Side-chain preferences of a nanobody modelled against a Nocardia DUF3052 family protein

The target was a DUF3052 family protein from Nocardia: MPVDWVVSAVERFGFARGQLVREIGCADDADREVRGRVEAITGRSLTGSGGHRCPDGLLVWLRAGEGDPVQVLLGCGEAMTARSRLWVLTPKVDRPGHLDPLAVVDAAGRAGLHRVGRVDVFDDWNATGLRLFRGQR

The starting nanobody, numbered sequentially like the target, was: QVQLVESGGGLVQAGGSLRLSCGASGTTISTYYMGWYRQASGKQRELVASIDTLGRTNYADSVKGRFTISRDNAKNTVYLQMNSLKPEDTAVYYCKARQLSGAVSYEYWGQGTQVTVSS

All structures and effects on binding described here were predicted by computation, and none was measured at the bench.

The first step introduced p.Leu54Gly + p.Arg98Lys into the nanobody and scored far below the starting design, which remained the template, or best design so far. Leu54 in CDR2 had made no steady contact, whereas Arg98 in CDR3 had packed against target Ala27 and Glu66 and formed a salt bridge with the latter. The variant could not be placed reliably on the target. Lysine may have lacked the reach of arginine, but the glycine could also have loosened CDR2.

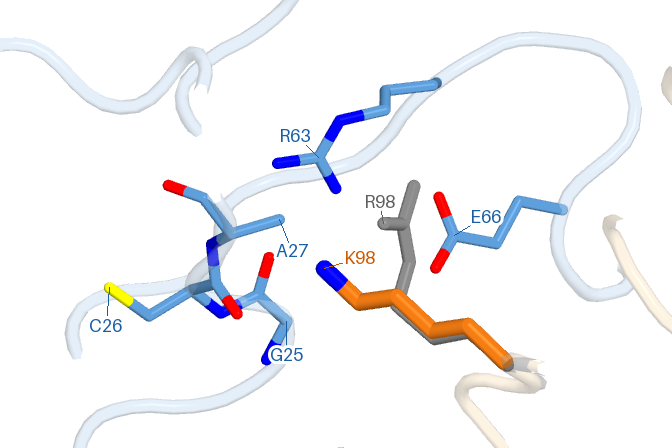
The p.Arg98Lys site near target Ala27, Arg63 and Glu66, with the variant overlaid on the earlier pose (old side chain gray, new orange, target residues blue). Only one of the repeated predictions is pictured each time, with dashes for its possible hydrogen bonds; the text goes by what most predictions agree on, which may be fewer bonds.

The CDR3 mutation p.Glu107Gln scored above the template and replaced it. The glutamate had no consistent partner, but the glutamine hydrogen-bonded to the backbone of target Cys26, and nanobody Arg98 gained a salt bridge with target Asp28. An amide can donate a hydrogen bond where a carboxylate cannot, and removing a negative charge probably also suited this acidic loop.

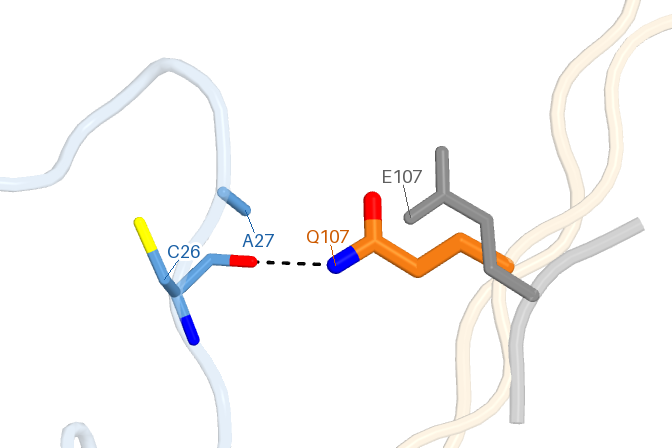
The p.Glu107Gln mutation beside target Cys26 and Ala27.

With p.Ser105Lys, also in CDR3, the design scored far below the template. The serine had only grazed target Gly25, and the lysine variant yielded no dependable pose. A long, charged side chain may have been hard to accommodate so near the target backbone.

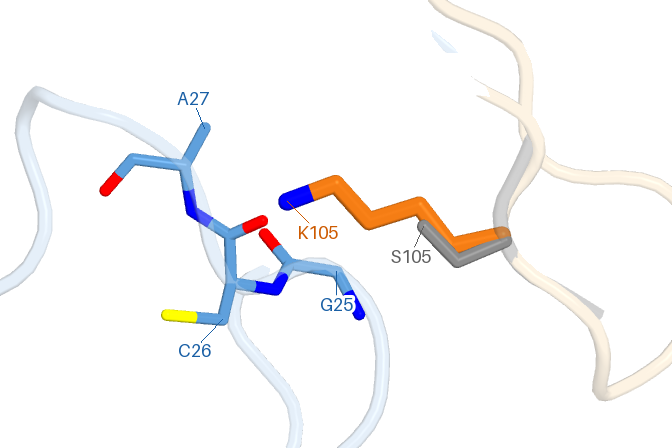
The p.Ser105Lys variant overlaid on the earlier pose, near target Gly25, Cys26 and Ala27.

The pair p.Tyr33Arg + p.Ser105Tyr scored far below the template. In CDR1, Tyr33 had rested on target Glu66, while the arginine instead hydrogen-bonded to the backbone of target Ala64. Tyr105 packed against target Gly25 and Glu66 and hydrogen-bonded to the latter. However, target Asp28 lost its hydrogen bond and packing with nanobody framework residue Tyr37, and its salt bridge with nanobody Lys96. The new contacts seemed a poor exchange for these, although neither mutation could be blamed individually.

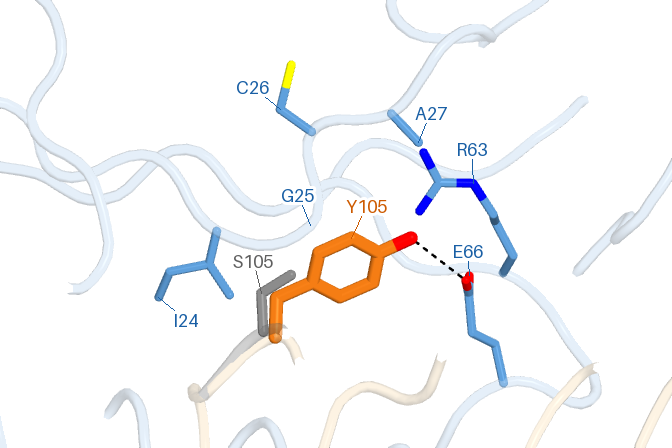
The p.Ser105Tyr mutation among target Gly25, Cys26, Ala27 and Glu66.

Trimming the serine with p.Ser105Ala gave a design that scored below the template. Alanine brushed target Gly25 just as serine had. Elsewhere, nanobody Arg98 gained packing on target Glu66 but lost its salt bridge with target Asp28, and nanobody Tyr33 no longer lay against Glu66. Together with the larger replacements, this suggested that position 105 needed both small size and a hydroxyl, which had bonded to the target's Gly25 backbone in the starting design.

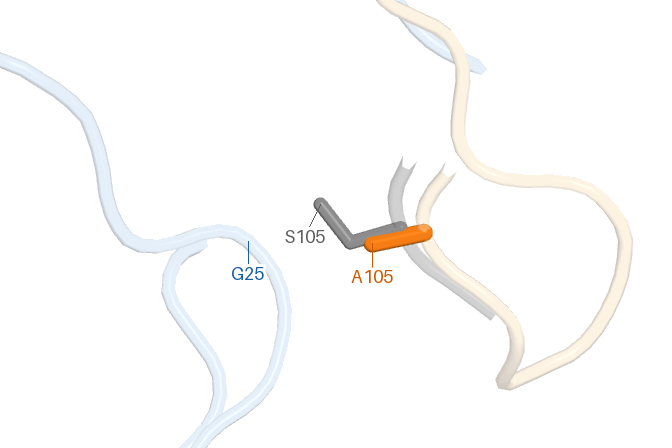
The p.Ser105Ala mutation next to target Gly25.

The step carrying p.Arg98Gln scored far below the template. The arginine had packed against target Ala27 and Arg63 and formed salt bridges with target Asp28 and Glu66, whereas the glutamine variant had no trustworthy placement. Pairing with the acids apparently outweighed any repulsion from Arg63, and a shorter, neutral amide could not supply it.

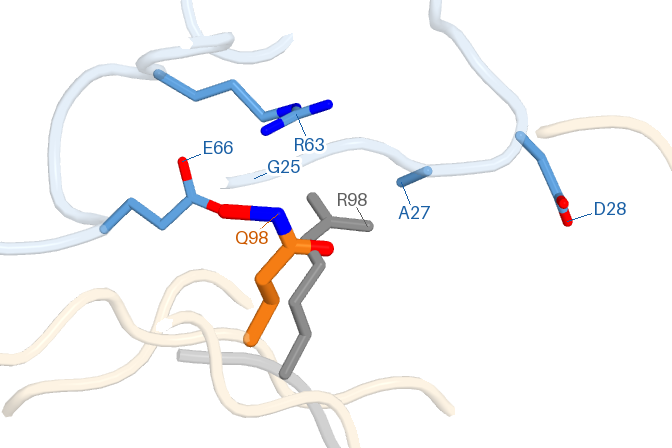
The p.Arg98Gln mutation with target Ala27, Asp28, Arg63 and Glu66.

In CDR1, p.Tyr33Trp scored above the template and was carried forward alongside Gln107. Both aromatic residues packed against target Glu66, and no new contact accounted for the gain. The broader indole ring may simply have covered the glutamate more fully.

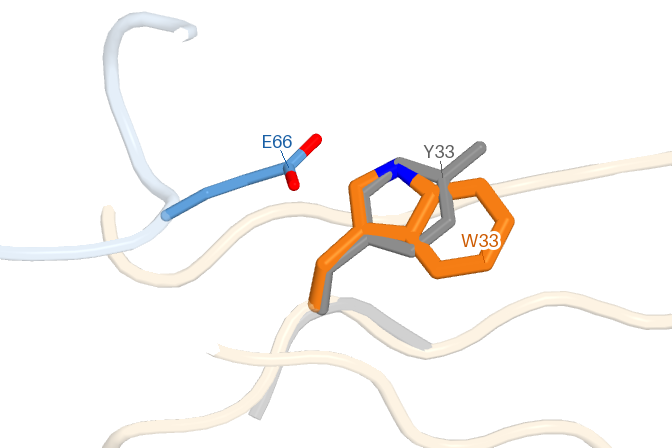
The p.Tyr33Trp mutation beside target Glu66.

Two CDR3 mutations, p.Leu100Met + p.Gln107Trp, together scored far below the new template. Leu100 had packed on Val72 in a target helix and shared a backbone hydrogen bond with target Glu66. Methionine kept both contacts and also reached target Ile24, Gly25 and Leu62. Trp107 merely skimmed target Cys26, without the hydrogen bond made by glutamine. That loss was a plausible cause, but a poorer fit of methionine could not be excluded.

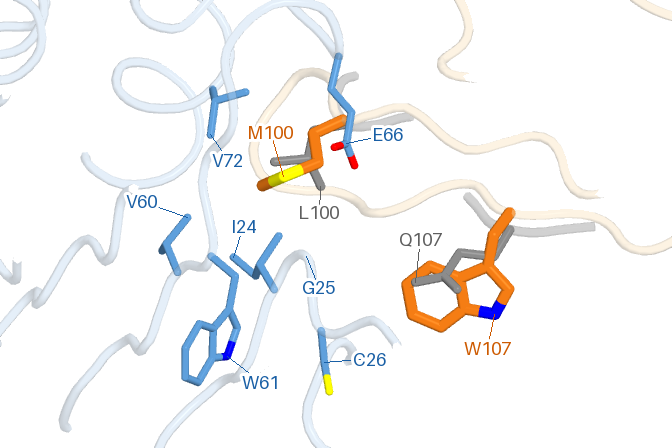
The p.Leu100Met + p.Gln107Trp mutations with target Ile24, Gly25, Cys26, Glu66 and Val72.

A charge reversal, p.Arg98Asp, scored far below the template. Arginine had lain against target Ala27 and Arg63 while pairing with target Glu66; with aspartate, no convincing complex emerged. A short acid would be expected to repel that glutamate. Since the lysine and glutamine variants had also lacked a clear pose, the length and guanidinium group of arginine may have mattered along with its charge.

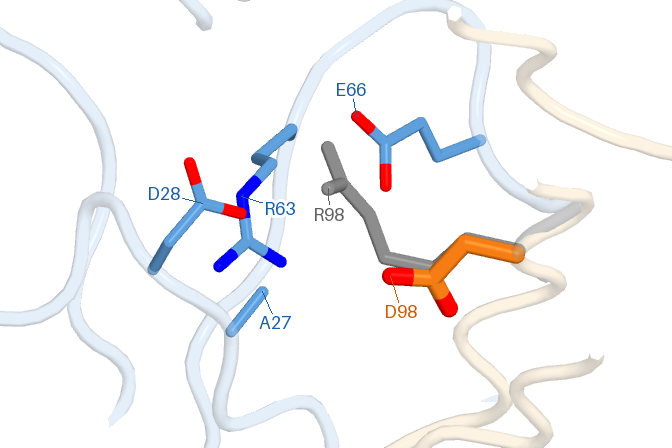
The p.Arg98Asp variant overlaid on the earlier pose, near target Ala27, Asp28, Arg63 and Glu66.

The combination p.Arg56Met + p.Leu100Phe scored far below the template. Arg56 in CDR2 had hydrogen-bonded to the backbone of target Ala64, and methionine made no lasting contact. Phe100 retained the leucine's contacts with target Val72 and Glu66, adding packing on target Ile24, Gly25, Val60 and Leu62. Wider hydrophobic contact was thus insufficient: the ring may have crowded this patch, the lost hydrogen bond may have mattered, or both.

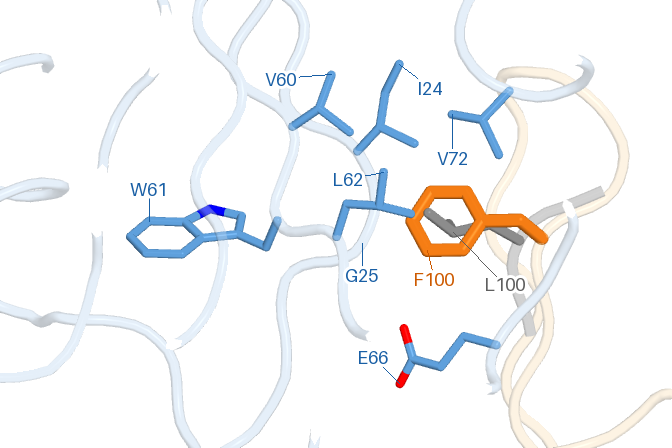
The p.Leu100Phe mutation among target Ile24, Val60, Leu62 and Val72.

Next, p.Trp33Arg + p.Lys96Asn scored below the template. Arg33 still packed against target Glu66, but Asn96 in CDR3 lost the lysine's salt bridge with target Asp28. Nanobody Gln107 also lost its bond to target Cys26, although nanobody Ser105 gained one to the backbone of target Gly25 and nanobody Arg98 gained packing on Glu66. The decline could have reflected the missing aromatic ring or weaker contact with the loop around Asp28.

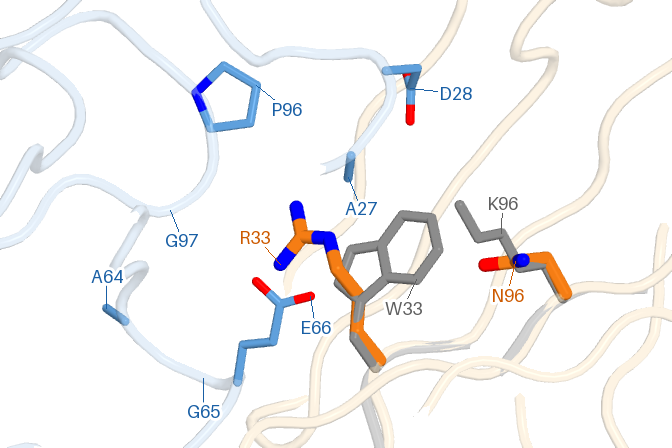
The p.Trp33Arg + p.Lys96Asn mutations with target Asp28, Gly65 and Glu66.

On its own, p.Gly102Leu scored below the template. This CDR3 glycine had lightly touched Gln71 and Val72 in the target helix. Leucine packed against Gln71, and nanobody Arg98 gained packing on target Glu66, so the contacts did not explain the decline. Glycine may have allowed a turn or close approach that a side chain hindered.

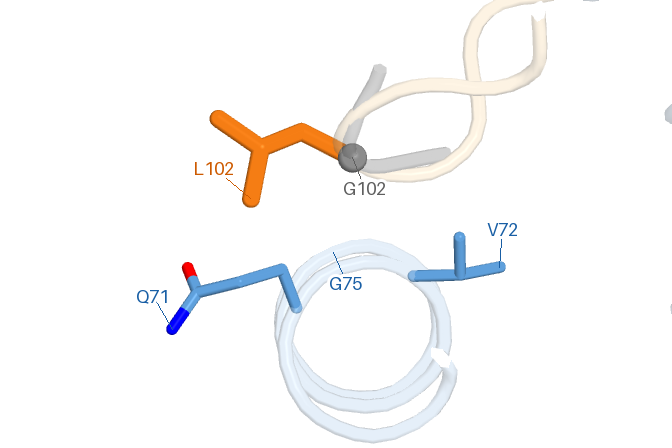
The p.Gly102Leu mutation beside target Gln71, Val72 and Gly75.

The conservative p.Val104Ile scored level with the template and was not retained. Valine and isoleucine at this CDR3 position each made only glancing contact with target Ser49, so the extra carbon presumably had little to pack against.

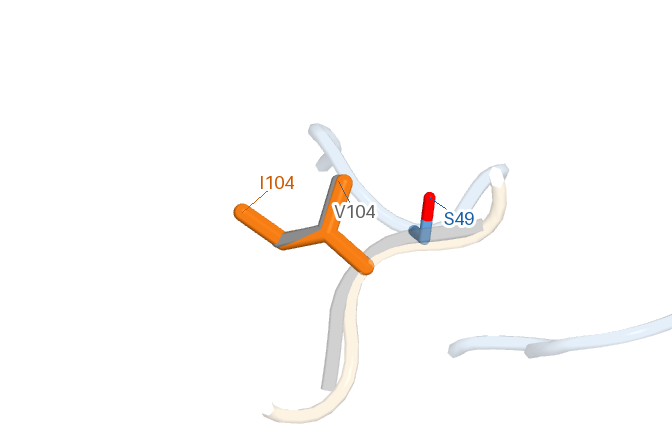
The p.Val104Ile mutation near target Ser49.

The design with p.Trp33Lys + p.Leu100Ile scored far below the template. Lys33 kept the packing on target Glu66 and added a salt bridge to it. Ile100 preserved the leucine's contacts and also packed on target Gly25. Nanobody Ser105 gained hydrogen bonds to target Gly25 and Ser49, while nanobody Gln107 lost its bond to target Cys26. The new charge pair evidently did not compensate, perhaps for that lost bond, the absent ring or the different branching of isoleucine.

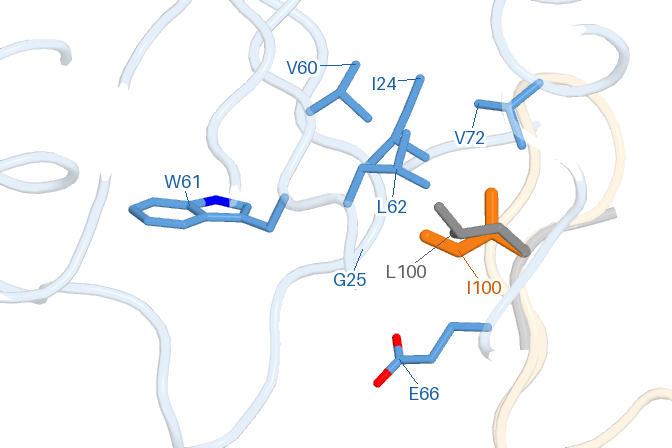
The p.Leu100Ile mutation among target Ile24, Gly25, Leu62 and Val72.

Introducing p.Gly102Trp produced a design that scored far below the template. In place of the glycine's faint contacts with target Gln71 and Val72, tryptophan packed on target Gly75, one helical turn further along. The penalty exceeded that of leucine, consistent with a position that tolerated bulk poorly.

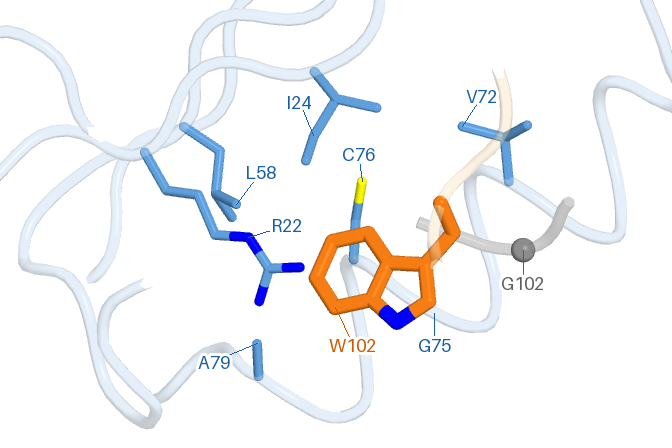
The p.Gly102Trp mutation near target Val72, Gly75, Cys76 and Ala79.

In CDR2, p.Thr53Ile scored about the same as the template, which stayed in place. Threonine had packed on target Gly65 and hydrogen-bonded to its backbone through both main chain and side chain. Isoleucine kept the packing and the main-chain bond. The hydroxyl therefore appeared dispensable, or its loss was offset by the larger hydrophobic surface.

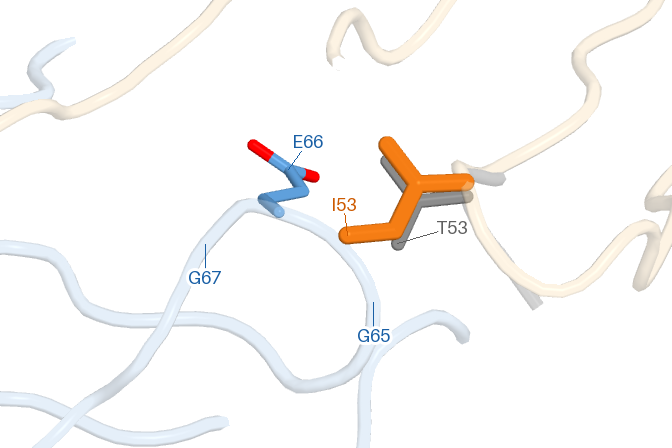
The p.Thr53Ile mutation beside target Gly65, Glu66 and Gly67.

The adjacent CDR2 mutations p.Asp52Asn + p.Thr53Ser scored above the template, and both were adopted. Asn52 packed on target Gly65 as aspartate had, and added a hydrogen bond to the backbone of target Ala64. Ser53 kept all the threonine's contacts with Gly65. In CDR3, Leu100 gained packing on target Leu62, and the Gly102 backbone bonded to target Gln71. Exchanging an acid for an amide again plausibly suited an acidic target loop, although the serine's contribution was not separated.

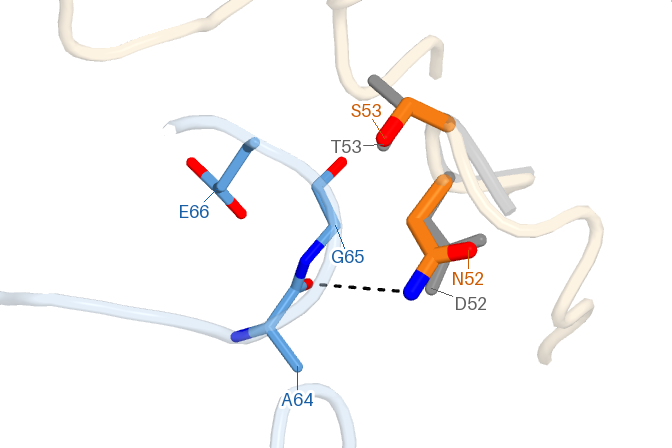
The p.Asp52Asn + p.Thr53Ser mutations beside target Ala64, Gly65 and Glu66.

The CDR3 mutation p.Gln99Arg scored on a par with this template and was not kept. Glutamine had just reached target Glu66, and arginine grazed both Glu66 and Gly67 without forming a salt bridge. Nanobody Gly102 lost its bond to target Gln71. A positive charge near an acid seemed to offer little without the geometry to pair with it.

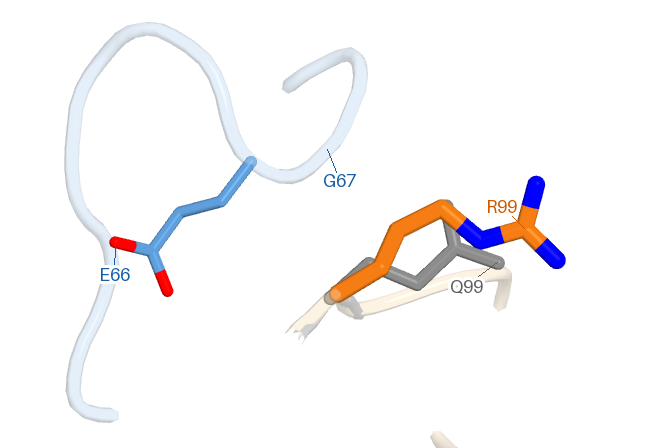
The p.Gln99Arg mutation near target Glu66 and Gly67.

The best design overall carried p.Tyr33Trp + p.Asp52Asn + p.Thr53Ser + p.Glu107Gln. It scored far above the starting nanobody, and its interface was predicted with confidence. Its sequence was: QVQLVESGGGLVQAGGSLRLSCGASGTTISTYWMGWYRQASGKQRELVASINSLGRTNYADSVKGRFTISRDNAKNTVYLQMNSLKPEDTAVYYCKARQLSGAVSYQYWGQGTQVTVSS

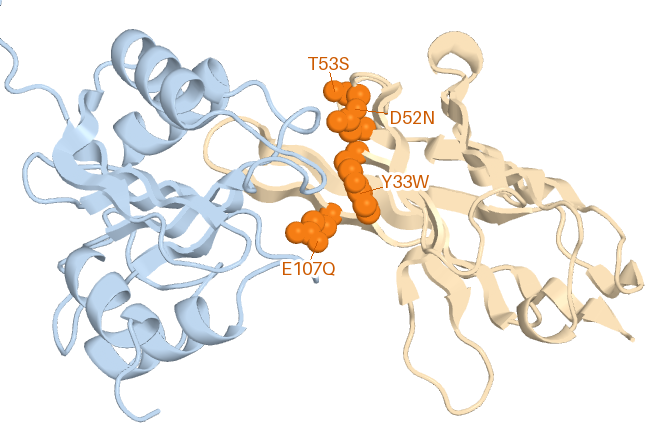
The whole final complex, with the target pale blue, the nanobody pale orange and the side chains differing from the start as orange spheres.

Taken together, the predictions favored a binder that gripped the target loops at Gly25 to Asp28 and Arg63 to Gly67. Nanobody Arg98 lay between them, pairing with target Glu66, and no replacement tried was tolerated. An aromatic residue at binder position 33, preferably tryptophan, covered that glutamate, while binder Tyr37 held target Asp28. Neutral amides at binder positions 107 and 52 bonded to the backbones of target Cys26 and Ala64, the latter gain seen only together with Ser53. Binder position 53 met target Gly65 through its main chain and accepted serine, threonine or isoleucine. Toward the target helix, binder Leu100 packed on Ile24, Leu62 and Val72, and binder Ala103 on Gly75 and Cys76, with glycine preferred at binder position 102 and serine at 105.

The predictions disfavored bulk at binder positions 102 and 105, and acids at 98, 107 and probably 52. They also gave no support to basic residues at 33 or to replacing Leu54, Arg56, Lys96 or Leu100, although those mutations were examined only in pairs. Binder positions 99 and 104 were indifferent to the substitutions tried. Extra contacts alone were an unreliable guide to predicted binding, which improved with modest changes that largely preserved the existing fit.